User: The target is a bacterial integron cassette protein: MKSSKPGEATSVSVENITPFGIWLYVKDKEYFLNYKDYPYFKDQTLNAIQNVQLLHGFHLYWPELDVDLEIDNLENPEKYPLKYNKQ
The starting design is a 92-residue minibinder: NKHNHIITKEALLQAFQAILDDIEEKGSEARYVLILRTGLQDAIAKIKEVDPDDQAEYRKLGLEFFENPAVQEAARNTPYGAELQIILDRLQ

Here is the predicted structure of the unmutated complex.
């Protein structure tokens, strides 16, 4: 169920944290963010990883990690040429 | 189907690739690990060719990997079983 409010937690959640990455639910879709491509999540606390906001229906923000991602980046990584290479 | 979620093609590929990368990094030649390696390579290659909007097709190909009895046995006998189950739950 999608809230009309920006940042409503029911529209985004971290579903699983595994040794290889995180499973992220956004609206009606699920994504996997592997630690190789998203090293900012590796070795972080569960609380910090789980504390994610969906802003304006398209922008993902982790306030404790200061990580900013767009939903379109997750679906089209080649469309946004800046990649995280710190693995 | 326990999830009302749509697994994306990219999520499925990334999840399979993460396991394959770990297998290749560790370099195990254990029979069950090599079965997973071959199965993952084949599944990834097939799924890459599917239109990202064709959820039925890439999910079908993902499920075919798990339907292989050799893969099922390998999953039970390697450290990758739990991670593979998380992927399978998202395909069902």
């Amino acid at each position: 169920m999608k809230s009309s409010k920006p940042g409503e937690a029911t529209s985004v959640s971290v579903e699983n944290i595994t040794p290889f990455g995180i499973w992220l639910y956004v609206k009606d879709k699920e994504y996997f963010l592997n630690y190789k491509d998203y090293p900012y999540f590796k070795d972080q606390t569960l609380n910090a990883i789980q504390n994610v906001q969906l802003l304006h229906g398209f922008h993902l923000y982790w306030p404790e990690l200061d990580v900013d991602l767009e939903i379109d980046n997750l679906e089209n990584p080649e469309k946004y040429p800046l990649k995280y290479n710190k693995q | 189907n326990k999830h009302n979620h749509i697994i994306t093609k990219e999520a499925l590929l990334q999840a399979f690739q993460a396991i394959l990368d770990d297998i290749e990094e560790k370099g195990s030649e254990a029979r069950y690990v090599l079965i997973l390696r071959t199965g993952l390579q084949d599944a990834i290659a097939k799924i890459k060719e599917v239109d990202p909007d064709d959820q039925a097709e890439y999910r079908k190909l993902g499920l075919e990997f798990f339907e292989n009895p050799a893969v099922q046995e390998a999953a039970r006998n390697t450290p990758y079983g739990a991670e593979l189950q998380i992927i399978l739950d998202r395909l069902q």
Where do they meet?

Advisor: On a target sheet carrying Trp23, Tyr25 and Phe32, and on neighbouring loops that include Phe20. The binder's N-terminal loop pairs with the target's backbone at Asp28 and Glu30, while its first and fifth helices cover the aromatic side chains. Every structure and binding effect here is computed, and none is measured.

User: The first round changes Ala11 to Ile and Glu83 to Lys. Ala11 rests on target Tyr31 and Phe32; Glu83 hydrogen-bonds to target Thr18 and lies against Phe20. Do the mutations help, hurt or do nothing?

Advisor: They hurt predicted binding badly, leaving no reliable pose. Crowding at 11 or charge reversal at 83 could be responsible. The start remains the working design.

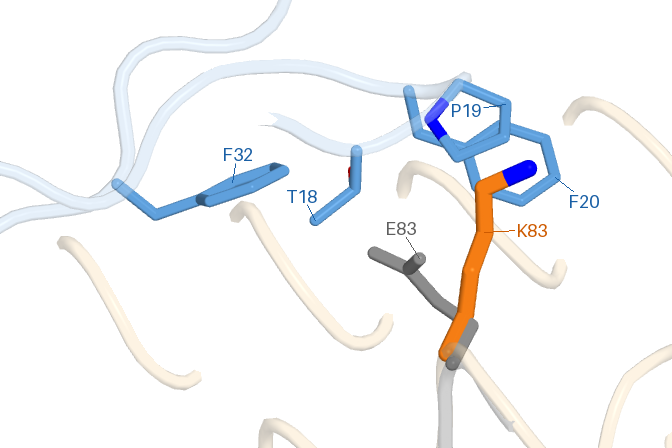
Glu83 to Lys, overlaid on the earlier pose near target Thr18 and Phe20, with the old side chain gray, the new orange and target residues blue. Each close-up shows one of several predicted models, with close polar atoms joined by dashes; the text follows the consensus of the predictions, so the two can differ.

User: Next come Asn4 to Asp, Ala11 to Met, Ala15 to Gly and Glu83 to Asp. Asn4 grazes target Asp28, and Ala15 sits on target Trp23 and Phe32. Is association disrupted?

Advisor: Yes, severely, in the prediction, and the binder's placement becomes uncertain. Glycine may loosen the helix and methionine crowd it, but the four effects are inseparable.

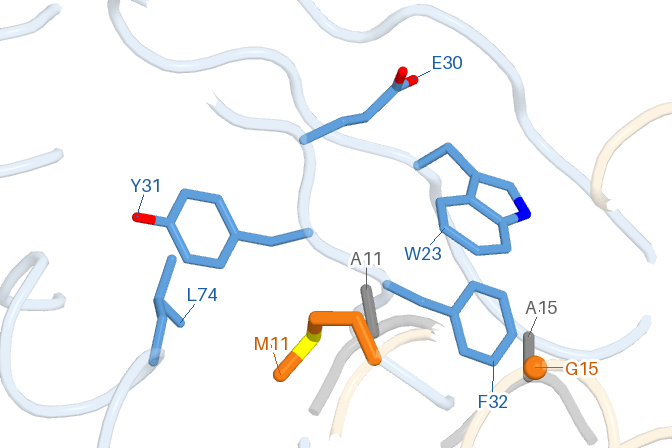
Ala11 to Met and Ala15 to Gly beside target Trp23, Tyr31 and Phe32.

User: What happens to affinity with Ala11 to Phe and Arg90 to Ile? Arg90 lies on target Trp23, hydrogen-bonds to Asn16 and forms a salt bridge with Glu30.

Advisor: Predicted affinity falls steeply, with no dependable pose. Isoleucine cannot make those polar bonds, and phenylalanine may not fit.

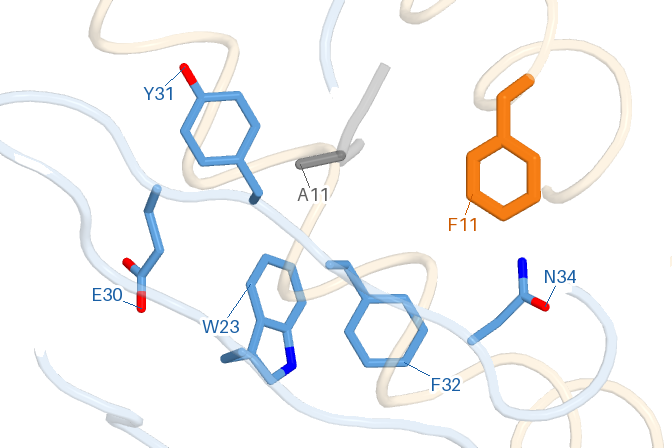
Ala11 to Phe, overlaid on the earlier pose near target Tyr31 and Phe32.

User: His5, in the binder's loop, touches target Glu15 and Tyr25 and hydrogen-bonds to Glu30. Which way does His5 to Ala push binding?

Advisor: Upward, as modelled, so it joins the working design. Alanine loses the hydrogen bond but touches target Tyr25 and Lys29. A small side chain may let the loop settle more comfortably.

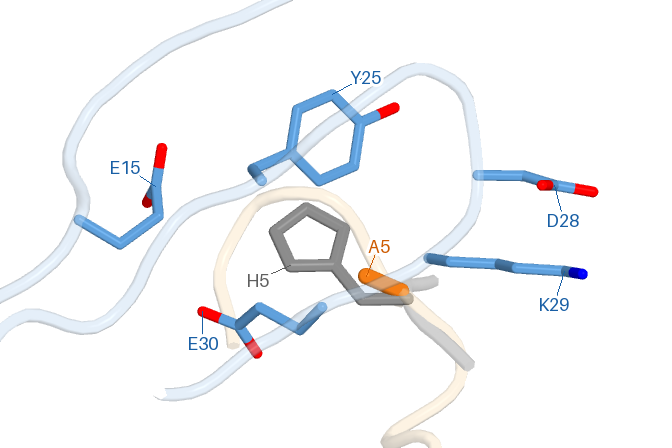
His5 to Ala near target Glu15, Tyr25, Lys29 and Glu30.

User: Asn1 only brushes target Glu15. Is binding better or worse with Asn1 to Ser?

Advisor: Much worse, the prediction says, so it is dropped. Serine hydrogen-bonds to target Glu15, but binder Tyr80 loses target Phe20 and binder Glu83 loses Thr18. Why those distant contacts shift is unclear.

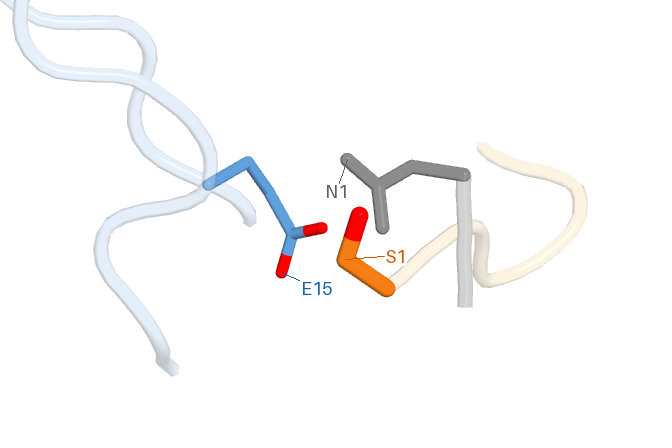
Asn1 to Ser beside target Glu15.

User: Rate His3 to Leu, Asp21 to Ala, Ile86 to Asn and Ile87 to Leu. On the target, His3 hydrogen-bonds to Glu15 and touches Tyr25, Asp21 pairs with Lys36, Ile86 rests on Trp23, and Ile87 skims that ring.

Advisor: They hurt predicted binding greatly. Asn86 bonds to target Asn16 and Leu87 reaches Trp23, but the Glu15 bond and Lys36 salt bridge disappear, as does binder Glu83's bond to Thr18. The losses probably outweigh the gains.

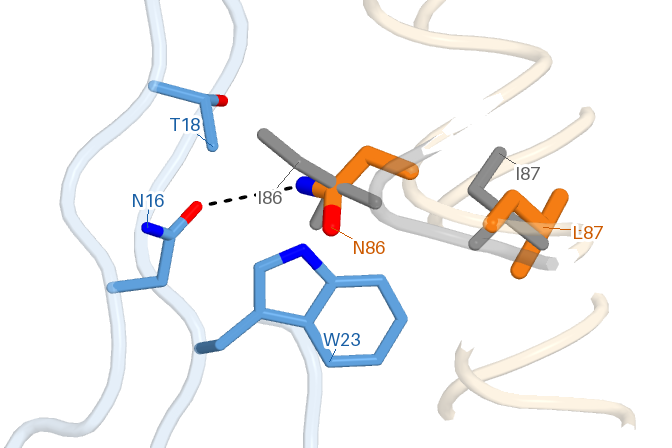
Ile86 to Asn and Ile87 to Leu near target Asn16, Thr18 and Trp23.

User: Do Ala11 to Val and Glu83 to Asp, at the target's Tyr31–Phe32 and Thr18–Phe20 patches, disrupt association?

Advisor: Yes, the modelled association suffers heavily, with no trustworthy pose. Even valine may be too bulky, or aspartate too short to reach target Thr18.

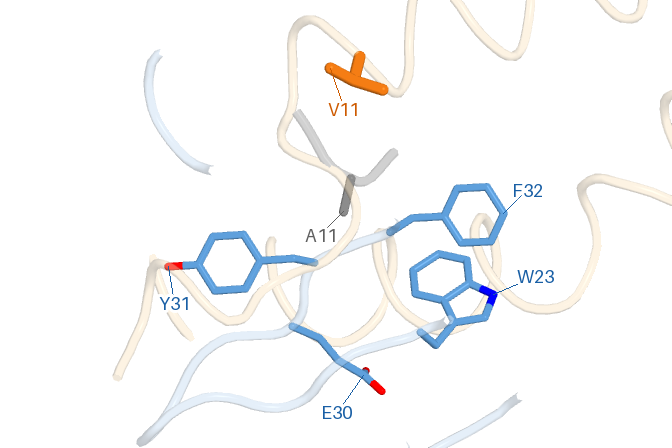
Ala11 to Val, overlaid on the earlier pose near target Tyr31 and Phe32.

User: What do Thr8 to Val and Arg31 to Glu do to affinity? Thr8 touches target Lys29 and Tyr31 and bonds to Glu30's backbone through both backbone and side chain. Arg31 has no lasting target contact.

Advisor: Computed affinity rises, and both enter the working design. Valine, shaped like threonine, keeps the packing and backbone pairing but lacks the hydroxyl bond. Binder Glu31 stays off the interface, so the contacts don't explain the gain.

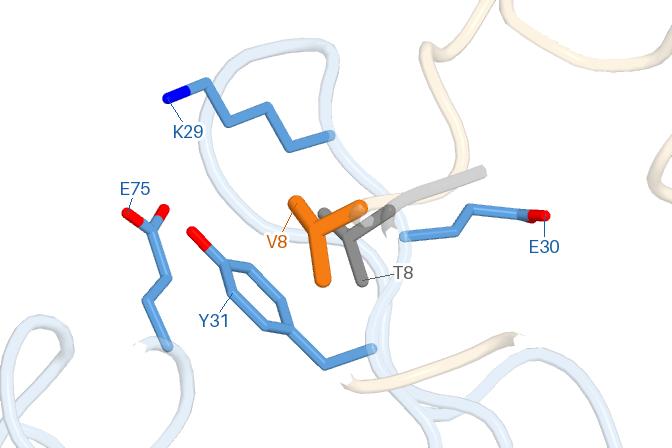
Thr8 to Val beside target Lys29, Glu30 and Tyr31.

User: Now Lys2 to Tyr, Ile6 to Lys, Glu10 to Pro and Ala15 to Glu. Lys2 has no steady partner; on the target, Ile6 pairs with the Asp28 and Glu30 backbone, Glu10 touches Glu75 and Pro77, and Ala15 covers Trp23 and Phe32. Which way does binding move?

Advisor: Sharply downward in the prediction, which settles on no clear pose. Proline could distort the first helix, and Glu15 of the binder would press a charge against aromatic rings.

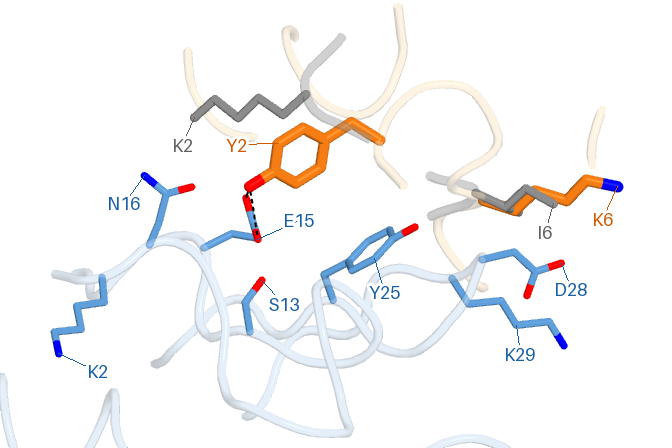
Ile6 to Lys and Lys2 to Tyr near target Glu15, Tyr25, Asp28 and Lys29.

User: Is binding better or worse with Asn1 to Ser, Lys2 to Arg, Val8 to Thr and Gln55 to Val? Only Val8 holds the target steadily, along Lys29 to Tyr31.

Advisor: Better, by prediction, and the working design takes all four. Arg2 forms a salt bridge with target Glu15, lies on Tyr25, and hydrogen-bonds to Ser13 and Thr10's backbone. Thr8 regains its hydroxyl bond, Ser1 grazes the target, and Val55 stays clear. Arginine's branched tip plausibly contributes, though it is not isolated. Ser1 fared poorly alone, so context seems to matter.

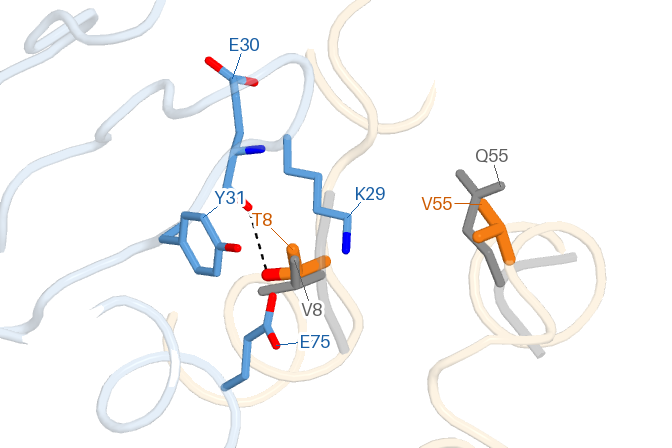
Val8 to Thr and Gln55 to Val, with target Lys29, Glu30 and Tyr31.

User: Asn4 just grazes target Asp28. How would you rate Asn4 to Gly?

Advisor: Neutral for predicted binding, so Asn4 stays. Glycine grazes the same residue, suggesting this side chain contributes little.

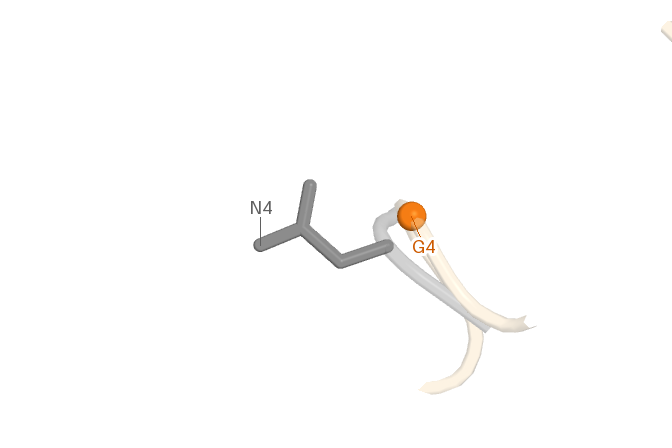
Asn4 to Gly, with no target residue close enough to draw.

User: Do Ala5 to Val, Ala11 to Val, Ala18 to Met and Glu83 to Arg disrupt association? On the target, Ala5 meets Tyr25, Ala11 meets Tyr31 and Phe32, Ala18 meets Phe20, and Glu83 holds Thr18 and Phe20.

Advisor: Yes, drastically, as computed, with no convincing pose. Enlarging three interface alanines may hold the surfaces apart, though the charge reversal could also matter.

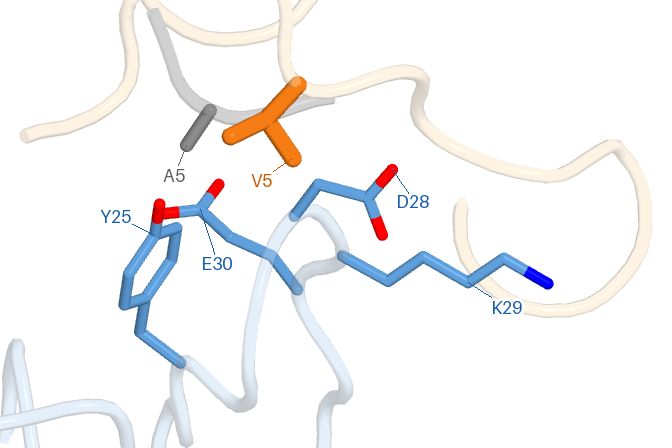
Ala5 to Val near target Tyr25, Lys29 and Glu30.

User: Arg59, in the third helix, has no stable target contact. What happens to affinity with Arg59 to Lys?

Advisor: Predicted affinity holds steady, and Arg59 stays. Lysine keeps the charge and likewise makes no contact, while contacts elsewhere shift only a little.

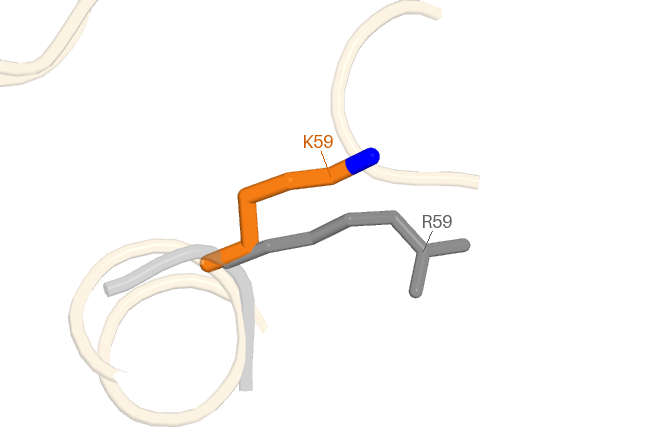
Arg59 to Lys, with no target residue nearby.

User: Where do Arg2 to Lys, Glu83 to Ala, Ile86 to Ser and Arg90 to Leu push binding? On the target, Arg2 grips the Glu15 area, Glu83 bonds to Thr18, Ile86 covers Thr18 and Trp23, and Arg90 pairs with Glu30.

Advisor: Far downward, in the model. Lys2 holds nothing steadily despite its charge, Ala83 loses target Thr18, and Leu90 keeps its packing without the salt bridge. Ser86's new bond to target Trp23 apparently cannot compensate.

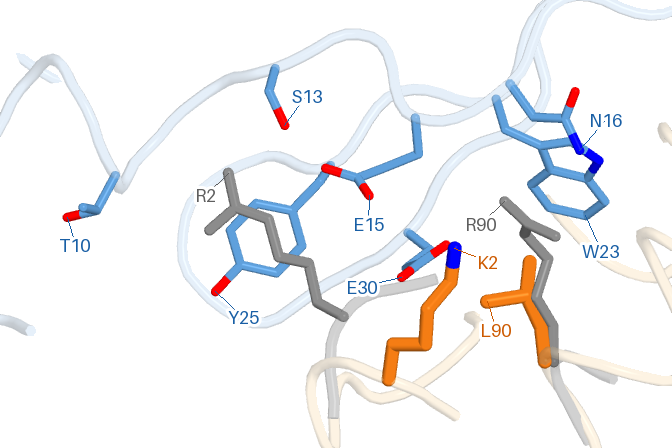
Arg2 to Lys and Arg90 to Leu near target Glu15, Trp23, Tyr25 and Glu30.

User: Consider Arg2 to Phe, Ile6 to Tyr, Tyr80 to Met and Ile86 to Leu. Arg2 and Ile86 start as just described, Ile6 pairs through its backbone, and Tyr80 touches target Phe20. Better or worse?

Advisor: Worse, according to the prediction. Tyr6 keeps the pairing and Met80 still meets target Phe20. But Phe2 merely rests on target Glu15, Leu86 shifts to Asn16, and binder Glu83 loses Thr18. The missing polar bonds are a likely cost.

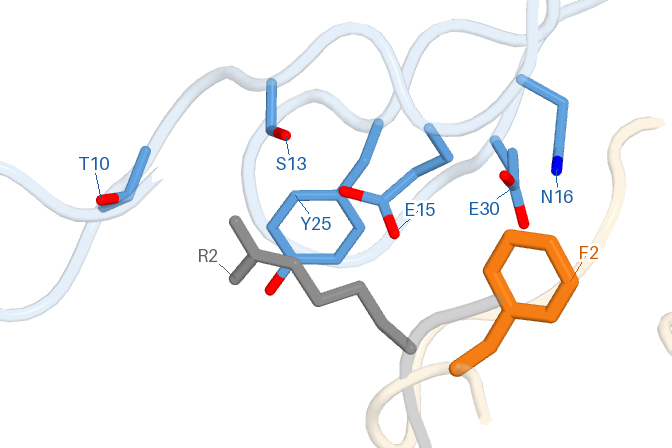
Arg2 to Phe near target Ser13, Glu15 and Tyr25.

User: Rate Lys60 to Arg with Glu67 to Asp, third-helix residues with no regular target contact.

Advisor: Neutral, as predicted, and neither is kept. Both preserve their charge and remain off the interface.

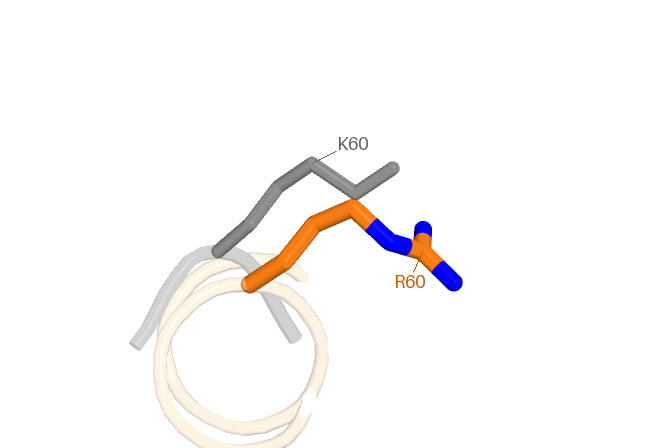
Lys60 to Arg, with no target residue in range.

User: Ala5 rests on target Tyr25, and Gln14 hydrogen-bonds to target Asn34. Do Ala5 to Phe and Gln14 to Glu disrupt association?

Advisor: Yes, strongly, in the prediction. Phe5 spreads across target Glu15, Tyr25 and Glu30, while binder Arg2 loses Tyr25. Glu14 keeps its bond and pairs with target Lys83, but sits near the negative Asp37. Crowding, repulsion or both may be responsible.

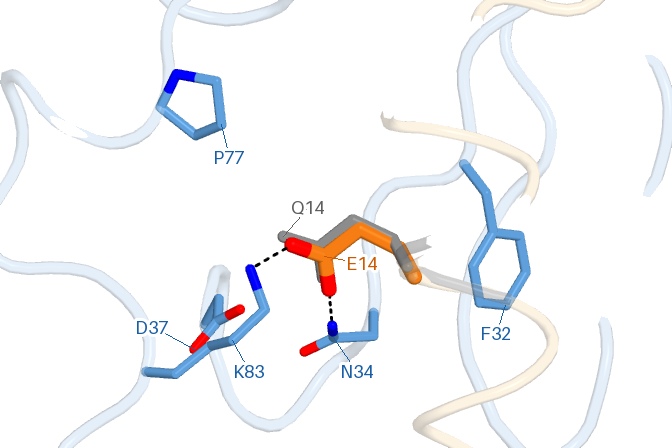
Gln14 to Glu near target Asn34, Asp37 and Lys83.

User: Binder Ala30 sits in a loop without steady target contact. What does Ala30 to Glu do to affinity?

Advisor: Computed affinity is about unchanged, so Ala30 stays. The glutamate finds no target partner either.

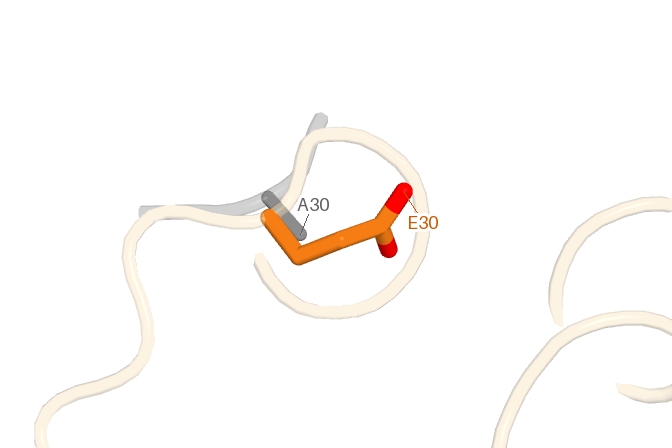
Ala30 to Glu, with no target residue close by.

User: Which design is best overall, and what does this target want?

Advisor: The working design from round ten, which has a confidently modelled interface and is predicted to bind far better than the start: SRHNAIITKEALLQAFQAILDDIEEKGSEAEYVLILRTGLQDAIAKIKEVDPDDVAEYRKLGLEFFENPAVQEAARNTPYGAELQIILDRLQ
It carries Asn1 to Ser, Lys2 to Arg, His5 to Ala, Arg31 to Glu and Gln55 to Val, with Thr8 restored.

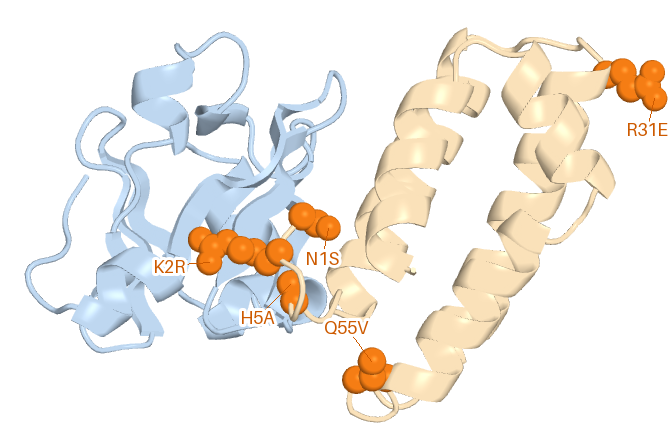
The final complex, target pale blue and binder pale orange, with side chains that differ from the start as orange spheres.

The predictions favor a binder loop that pairs with the target's backbone through positions 6 and 8, with threonine or valine at 8, a small residue at 5, and arginine at 2 reaching target Glu15. Over the target's aromatic rings, they favor alanines at binder 11, 15 and 18, with hydrophobic packing from Ile7, Tyr80 and Ile86. Polar anchors complete the interface: binder Gln14 to target Asn34, Asp21 to Lys36, Glu83 to Thr18, and Arg90 to Glu30.

They disfavor enlarging those alanines, removing the anchors, or placing negative charge near target Asp37, although these mutations came in groups, so individual blame is uncertain. Conservative swaps away from the interface make little predicted difference.